Designing an antibody Fv against a tautomerase family protein

The target is a tautomerase family protein from Pseudomonadota: MPLVRIDLHAATTDAFRATVGDVIYDAMRATLNVPEDDRFQVFHQHSSSELMLDPTYLGIARSEACLVIQVTLSTGRTVAMKQAFYKAVADGLHQRLDLRREDVFISLVEVAKENWSFGNGIAQYVDPA

The starting Fv, with its heavy (H:) and light (L:) chains each numbered sequentially, is: VH: QVQLVQSGGGLVKPGGSLRLSCAASGFTISKAYMSWIRQAPGKGLEWVSDISSKSGSTEYADFVKGRLTISRDNVKNSMYLHMNSLRVEDTAVYYCARDEALYYVWGQGTLVTVSA VL: EIVMTQSPGTLSLSPGETATLSCRASQMSIINLVAWYQQRRGQAPRLLIYGRGKRFTDTPDRFRGSGSGTDFILTISRLEPEDFAVYYCQYTYRLPLTFGQGTKLEIK

This is the structural model for those sequences.
Amino acid sequence: MPLVRIDLHAATTDAFRATVGDVIYDAMRATLNVPEDDRFQVFHQHSSSELMLDPTYLGIARSEACLVIQVTLSTGRTVAMKQAFYKAVADGLHQRLDLRREDVFISLVEVAKENWSFGNGIAQYVDPA
Amino acid sequence: QVQLVQSGGGLVKPGGSLRLSCAASGFTISKAYMSWIRQAPGKGLEWVSDISSKSGSTEYADFVKGRLTISRDNVKNSMYLHMNSLRVEDTAVYYCARDEALYYVWGQGTLVTVSA
Amino acid sequence: EIVMTQSPGTLSLSPGETATLSCRASQMSIINLVAWYQQRRGQAPRLLIYGRGKRFTDTPDRFRGSGSGTDFILTISRLEPEDFAVYYCQYTYRLPLTFGQGTKLEIK
């Protein structure tokens, strides 16, 4: 079960944000073995004072259009799967939205099954037996 | 391939009502943002209304609010523009369009003529 | 709301010439992207250019989009008879999505 947070600069349309979400979900389906109907995405729009990204870290020139994508997911994916995911997201956002690949910032946070509670104050992924 | 086929236009008197239809093929309309755009004779393009892909929430241009209603039928894979209290200035070709975020994919257009 | 202003209103040229069509946004935004549409008489608008000047499928390479900030240009090289039509720019990044008033490209 992945949880996705997408932080981006203000003044985007609903259609733009929906397309960002679709690209990320399709990439997770294609590269990270995420099943259908397992889609949780939270969007936050920011002013410039609320989204401050280094413009040249590692020699990558970032603009104010940069998206910060954080995916919290269960452990068990390989390096190759993660690399394919990063590429699929950057390529998909470029193809659908003409977003520069330099403006796609991705971080993965892997967690164990006990670190999830989907509601009711219960750890649903913990085996009761 | 994506296609939008429109129907339902015609001649109506001021104060009258009409329903425009837009049938989608090649995609699932409930997964798309859809729009209505109009063009008065000899004039430019003018956004009318949107319906969102997920919630079905709607937005309207100020000049049509309270008179036009956009809706969607996911079973028929179709979108509608319900037009009431029509005025002569509503005379235009009405286009349905799929909103691809950076551009529209257009239907063929439907003429609505409002005259006495 | 962002108002898109196109110039000139009408441009009269001959086949083989180069057309330059301008589109200006009323205010600067973080991302200023436009789409360009061609509309021939009696037809629906047809997408030519979107994003940062990307040509849509089957758009001839003589059509080129450029621009930054608030100023956008559509250039049509080696004009062919079918290119004489009305051209619209559309601001695509922020609601309400707005169109320029159009530039009519007509044969001299």

All structures and outcomes here are computed predictions, untested in the lab.

The first mutant combines H:Tyr33Trp, L:Gly51Pro and L:Arg94Lys, and is predicted to bind more weakly than the starting design, which stays as the baseline. Originally, H:Tyr33 lies against target Asp14, Ala15 and Ala18, L:Gly51 grazes Asp98, and L:Arg94 rests on Ala11 (unprefixed residues are always the target's). The mutant cannot be placed reliably, and no single change can be blamed.

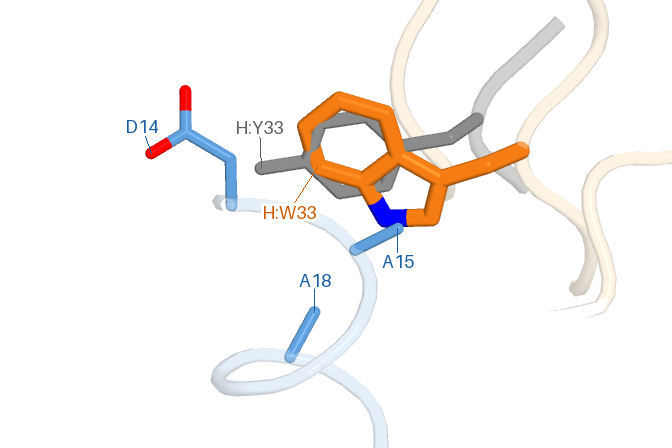
H:Tyr33Trp near Asp14, Ala15 and Ala18, with the old side chain gray, the new one orange and target residues blue. Throughout, dashed lines are the polar contacts of just the one model drawn; the text counts only contacts that most of the models share.

H:Ala101Leu, in CDR-H3, is also predicted to bind more weakly. The alanine sits against Ala15 and Phe16 on a target helix, and with leucine no dependable pose emerges. There may be room here for little more than a methyl group.

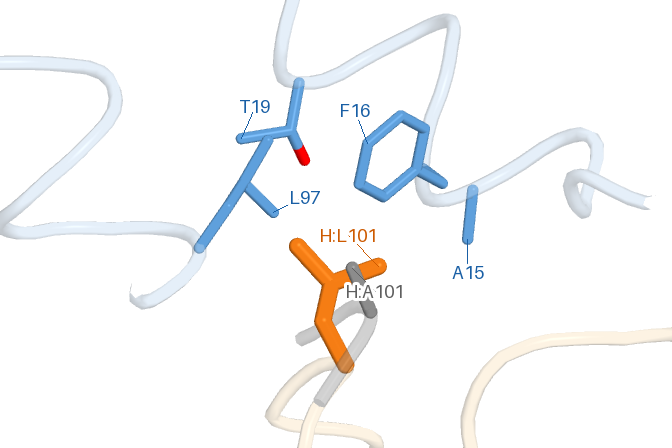
H:Ala101Leu with target Ala15, Phe16, Thr19 and Leu97.

With L:Arg52Ser, predicted binding weakens again. This CDR-L2 arginine hydrogen bonds to Asp98 through its own backbone, while its side chain bonds to the Asp98 backbone. Serine is probably too short for the latter, though its position is uncertain.

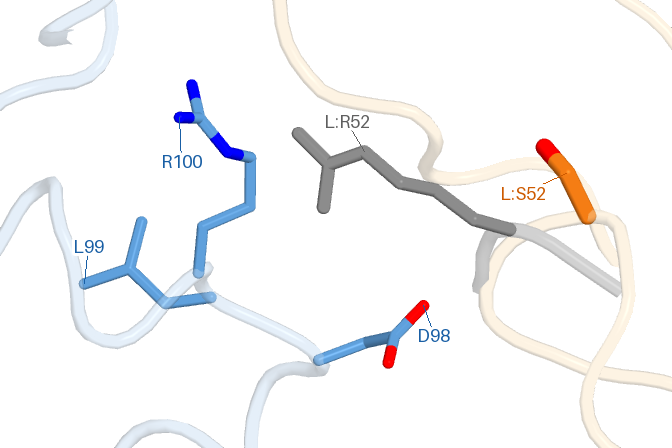
An overlay of L:Arg52Ser beside target Asp98, Leu99 and Arg100.

Pairing H:Ser52Arg with L:Ile31Tyr gives a mutant that is predicted to bind more tightly and becomes the baseline. H:Ser52 has no lasting contact, whereas arginine forms a salt bridge with Asp14. In CDR-L1, isoleucine meets only Ala65, but tyrosine also reaches Thr12, Phe16 and Leu99 and hydrogen bonds to the His9 backbone. Nearby, L:Ile30 gains Ala65 and L:Tyr93 loses Phe16. The charge pairing, the ring's wider coverage of a largely nonpolar patch, or both could explain the gain.

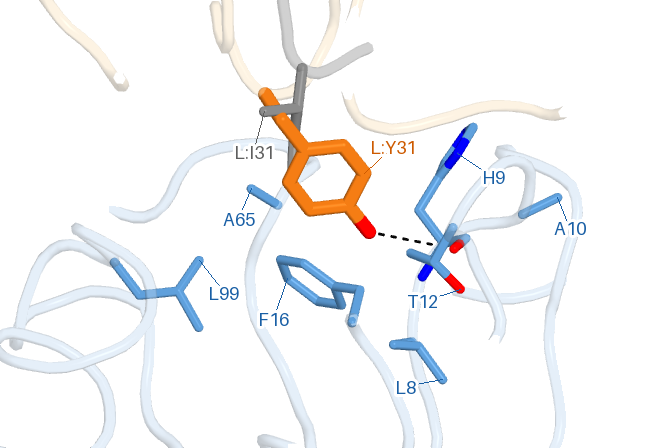
L:Ile31Tyr among target His9, Thr12, Phe16, Ala65 and Leu99.

Next come H:Tyr33Phe, L:Ile30Ala and L:Leu97Gln, which together tighten predicted binding and are kept. H:Phe33 covers Asp14, Ala15 and Ala18 without needing a hydroxyl, and L:Ala30 retains His9, Glu64 and Ala65 despite its smaller size. L:Gln97 gives up a faint touch on Thr13, and L:Lys54 loses a salt bridge with Asp98. These contacts do not explain the improvement.

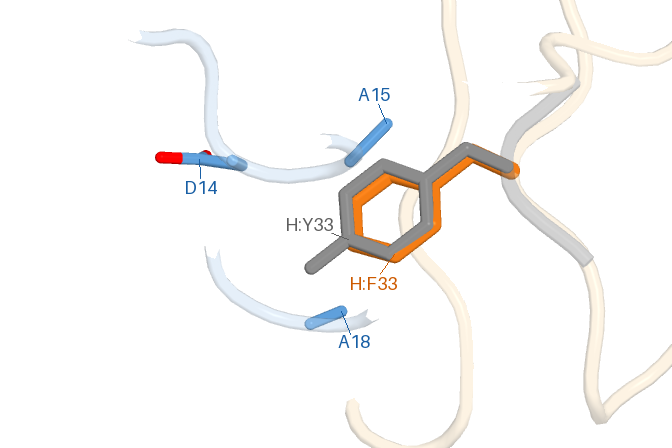
H:Tyr33Phe against target Asp14, Ala15 and Ala18.

The mutant carrying H:Asp99Leu and L:Gly51Leu is predicted to bind far more weakly. The original residues only brush Ala15 and Asp98, respectively, and the mutant has no reliable pose. Leucine may crowd either spot, or the loops may depend on a polar residue at H:99 or a small one at L:51.

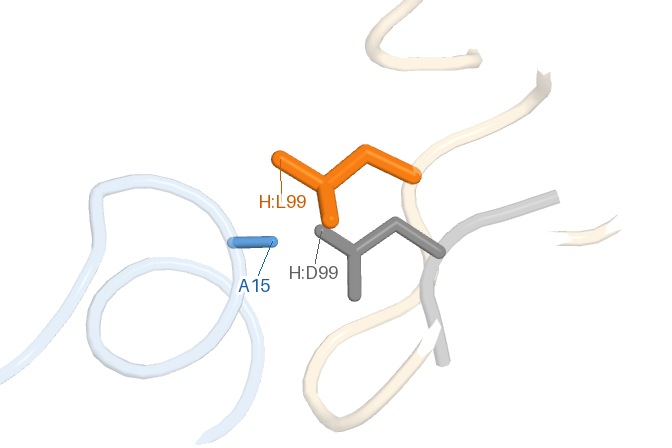
H:Asp99Leu beside target Ala15.

Combining H:Arg52Tyr, H:Asp99Ala and H:Leu102Gly also weakens predicted binding sharply. Tyrosine cannot reproduce the salt bridge to Asp14, glycine has no side chain to lay on target Leu97, and alanine removes a charge near Ala15. Any of these could matter, but the modelled complex is too uncertain to say.

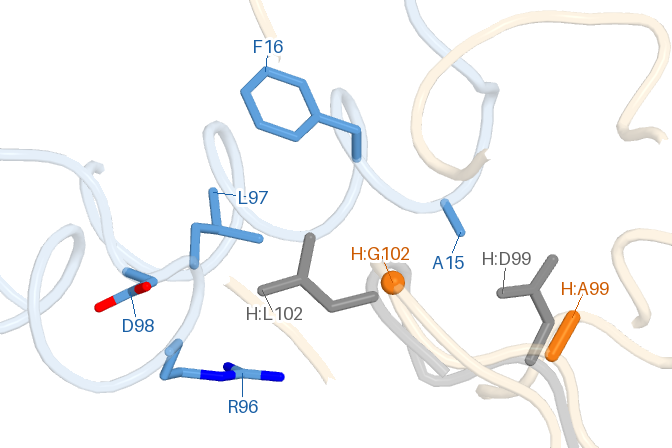
H:Leu102Gly and H:Asp99Ala with target Ala15, Phe16, Arg96, Leu97 and Asp98.

With H:Phe33Tyr, L:Tyr31Phe, L:Asn32Gln and L:Arg52Ile, the Fv is predicted to bind much more weakly. Phenylalanine at L:31 lacks the hydroxyl that bonds to the His9 backbone, a plausible cost. However, H:33 also changes against the helix, as do L:52 at the edge of Asp98 and L:32, which has no steady partner. No trustworthy pose is available to separate these effects.

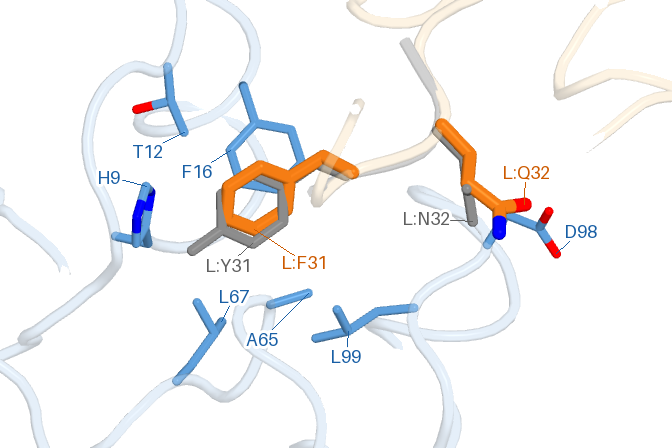
L:Tyr31Phe and L:Asn32Gln near target His9, Phe16, Ala65, Asp98 and Leu99.

The set H:Arg52Lys, H:Ala101Tyr, L:Tyr31Leu and L:Tyr93Asn brings a large drop in predicted binding and leaves the pose unresolved. Lysine keeps the charge that pairs with Asp14, and L:Tyr93 only skims Thr12 and Thr13. Likelier causes are the added bulk at H:101, facing Ala15, and the loss of the ring and hydrogen bond of L:Tyr31.

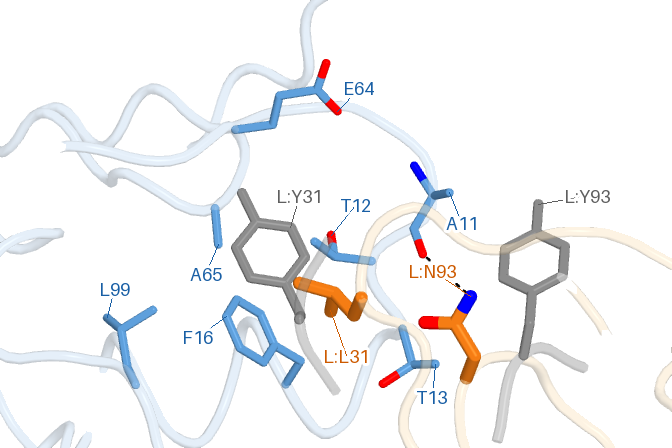
L:Tyr31Leu and L:Tyr93Asn with target Ala11, Thr12, Thr13, Phe16 and Ala65.

On its own, H:Phe33Leu is predicted to bind far more weakly. Leucine still touches Asp14 and Ala15 but no longer reaches Ala18. L:Lys54 regains its Asp98 salt bridge and L:Arg94 meets Ala11, without making up the difference. This suggests that a flat aromatic ring spans this face of the helix better than a branched side chain.

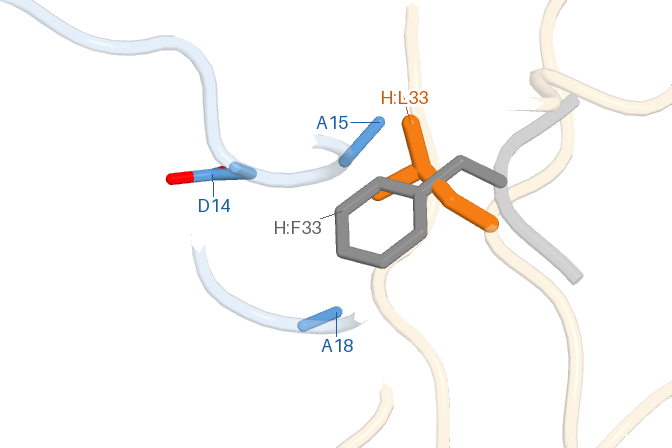
H:Phe33Leu against target Asp14, Ala15 and Ala18.

The single change L:Leu95His, in CDR-L3, tightens predicted binding and enters the baseline. Neither residue contacts the target consistently, so the contacts offer no explanation.

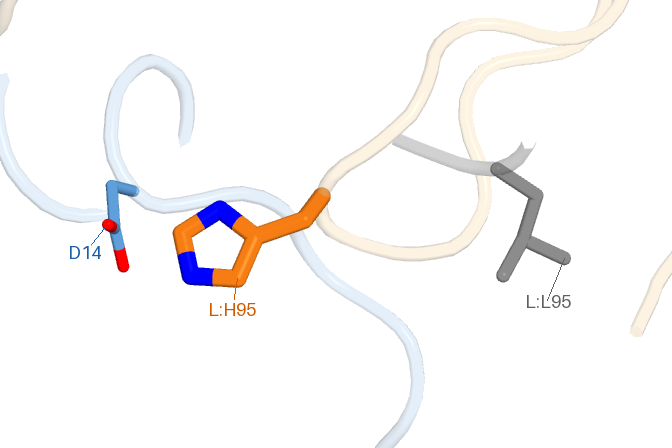
An overlay of L:Leu95His with target Asp14.

A mutant with L:Ser29Thr, L:Tyr31Leu and L:Arg52Glu is predicted to bind much more weakly. In the baseline, L:Ser29 grazes Ala11, while L:Tyr31 nestles among Leu8, His9, Thr12, Phe16, Ala65 and Leu99, a patch leucine would probably cover less well. Glutamate at L:52 might relieve repulsion from Arg100, but it also brings negative charge toward Asp98. Without a credible pose, these remain guesses.

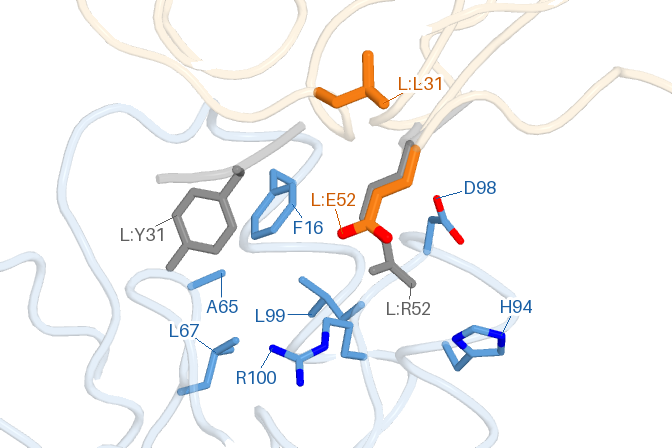
An overlay of L:Tyr31Leu and L:Arg52Glu near target Phe16, Ala65, Asp98, Leu99 and Arg100.

Together, L:Leu33Asn, L:Gly51Ser, L:Tyr93Ile and L:Arg94Met yield tighter predicted binding, and all are carried forward. L:Asn33 gives up leucine's contact with Phe16, but L:Ile93 now rests there, where tyrosine had met Ala11. L:Met94 takes up Ala11, and L:Ser51 hydrogen bonds to Asp98. Backbone-to-backbone hydrogen bonds join L:Ile93 to Thr13 and L:His95 to Ala11, suggesting that CDR-L3 fits more closely along this target loop. Elsewhere, H:Asp99 settles on Ala15, L:Lys54 meets Asp98, and H:Lys54 is no longer near the like-charged Arg39, while CDR-L1 loses some packing on Leu8 and His9. The credit belongs to the group.

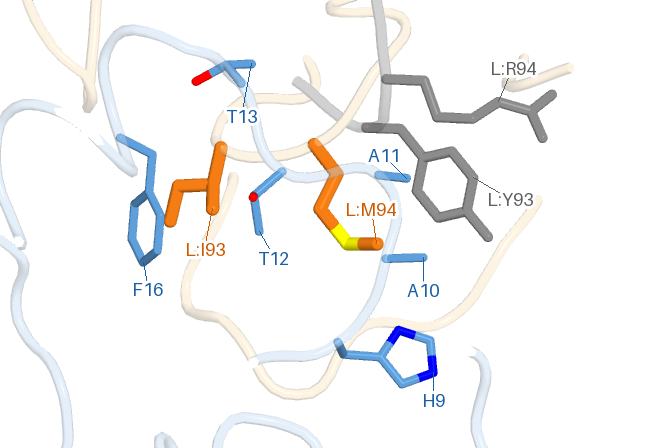
An overlay of L:Tyr93Ile and L:Arg94Met along target His9 to Thr13 and Phe16.

After H:Arg52Asn, H:Lys54Gly and H:Tyr104Trp, the Fv is predicted to bind more tightly, making this the new baseline. H:Asn52 replaces the Asp14 salt bridge with a hydrogen bond, so a positive charge seems unnecessary there. H:54 and H:104 make no steady contact before or after, and the source of the gain is unclear.

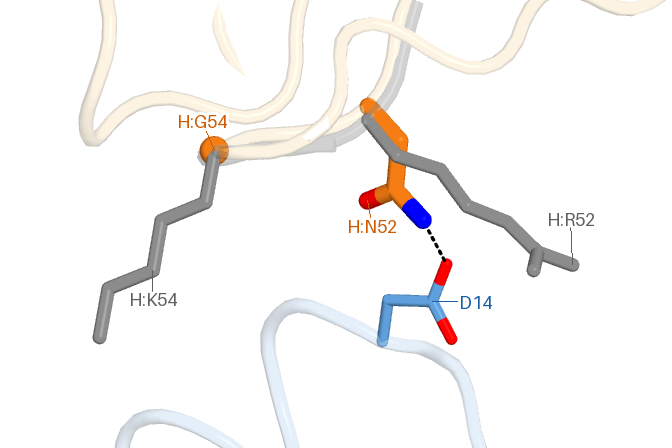
H:Arg52Asn and H:Lys54Gly with target Asp14.

The reversion L:His95Leu leaves predicted binding about the same, so histidine stays. Both residues make the backbone hydrogen bond with Ala11, which may explain the tolerance. Leucine adds contact with Thr12 and Thr13, and L:Met94 with Thr12, to no evident benefit. Histidine's earlier advantage apparently depends on the surrounding residues.

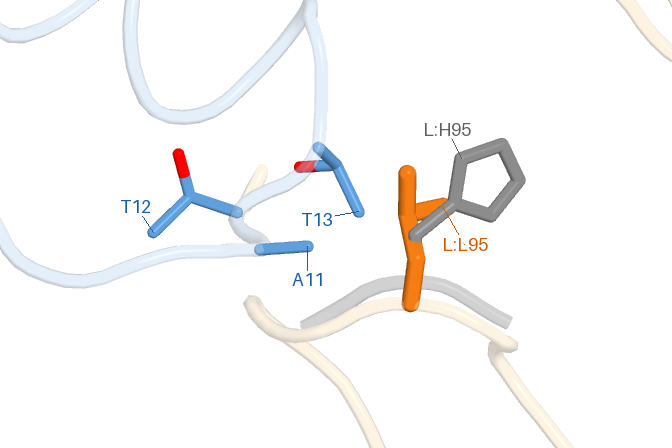
L:His95Leu beside target Ala11, Thr12 and Thr13.

Introducing H:Asp99Glu, H:Leu102Tyr and L:Tyr31Trp makes predicted binding far weaker. Each enlarges a residue already touching the target: H:Asp99 at Ala15, H:Leu102 at Leu97, and L:Tyr31 at the patch around Phe16. Crowding is a reasonable inference, though the mutant cannot be positioned with any certainty.

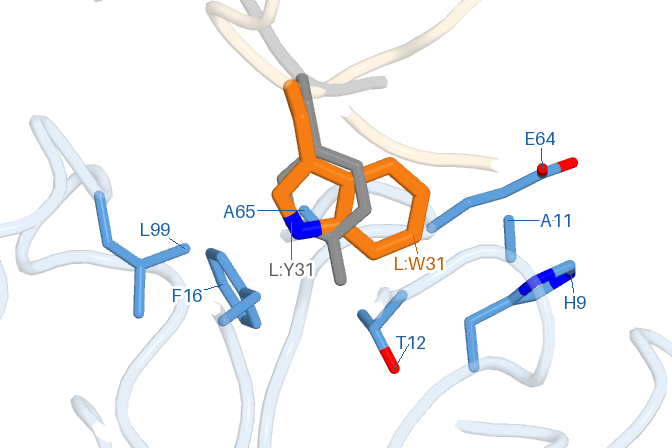
L:Tyr31Trp among target His9, Thr12, Phe16, Ala65 and Leu99.

The mutant with H:Asp99Leu, L:Tyr31His, L:Ser51Lys and L:Ile93Tyr is predicted to bind far more weakly, and its pose is undetermined. Histidine offers the Phe16 patch a smaller, more polar ring, and tyrosine at L:93 may disturb the backbone bonding to Thr13. Leucine alters the Ala15 contact, while lysine, despite its complementary charge, may be too long for serine's place against Asp98.

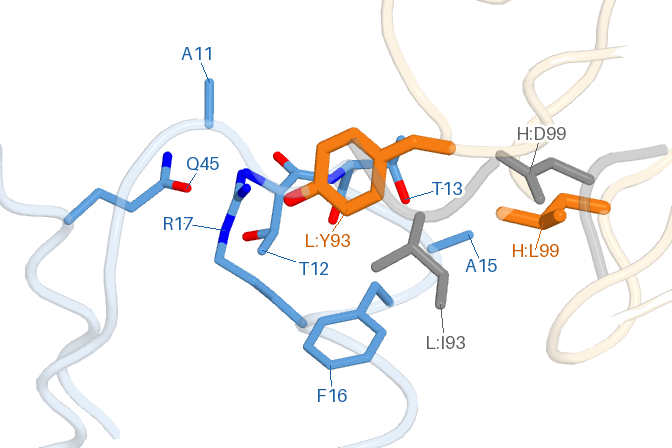
An overlay of L:Ile93Tyr and H:Asp99Leu near target Ala11, Thr13, Ala15 and Phe16.

The best design overall is the baseline reached with H:Arg52Asn, H:Lys54Gly and H:Tyr104Trp, which is predicted to bind far more tightly than the start and has a confidently modelled interface: VH: QVQLVQSGGGLVKPGGSLRLSCAASGFTISKAFMSWIRQAPGKGLEWVSDINSGSGSTEYADFVKGRLTISRDNVKNSMYLHMNSLRVEDTAVYYCARDEALYWVWGQGTLVTVSA VL: EIVMTQSPGTLSLSPGETATLSCRASQMSAYNNVAWYQQRRGQAPRLLIYSRGKRFTDTPDRFRGSGSGTDFILTISRLEPEDFAVYYCQYTIMHPQTFGQGTKLEIK

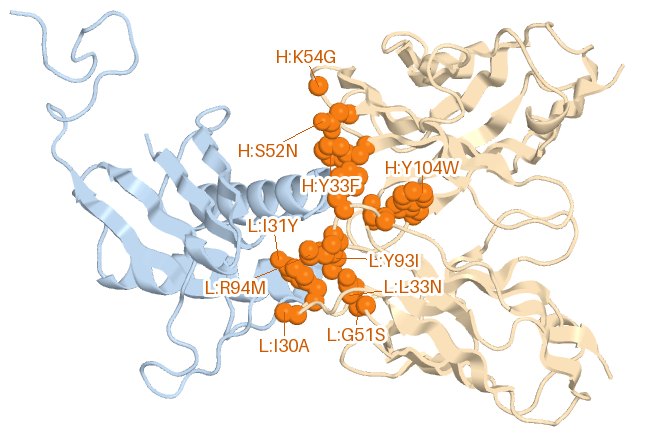
The final complex, with the target pale blue, the binder pale orange and side chains that differ from the start as orange spheres.

Against this target, the predictions favor a close fit to the helix face at Asp14, Ala15 and Ala18. The clearest evidence, from single changes, supports phenylalanine over leucine at H:33 and a small alanine at H:101. Beside them, the better designs offer Asp14 a hydrogen bond donor at H:52, keep H:Asp99 against Ala15, and lay H:Leu102 on target Leu97.

On the light chain, they favor tyrosine at L:31 over Thr12, Phe16, Ala65 and Leu99, and a CDR-L3 whose backbone pairs with Ala11 and Thr13, with nonpolar L:Ile93 and L:Met94 alongside. Asp98 gets polar partners in L:Asn32, L:Ser51 and L:Lys54, and arginine fares better than serine at L:52. Most of these preferences rest on grouped changes and are less certain.

The predictions argue against adding bulk at H:101, losing the ring at H:33, or placing anything larger than serine at L:51. Every mutant replacing L:Tyr31, H:Asp99 or H:Leu102 is also predicted to bind far more weakly, although always in company with other changes.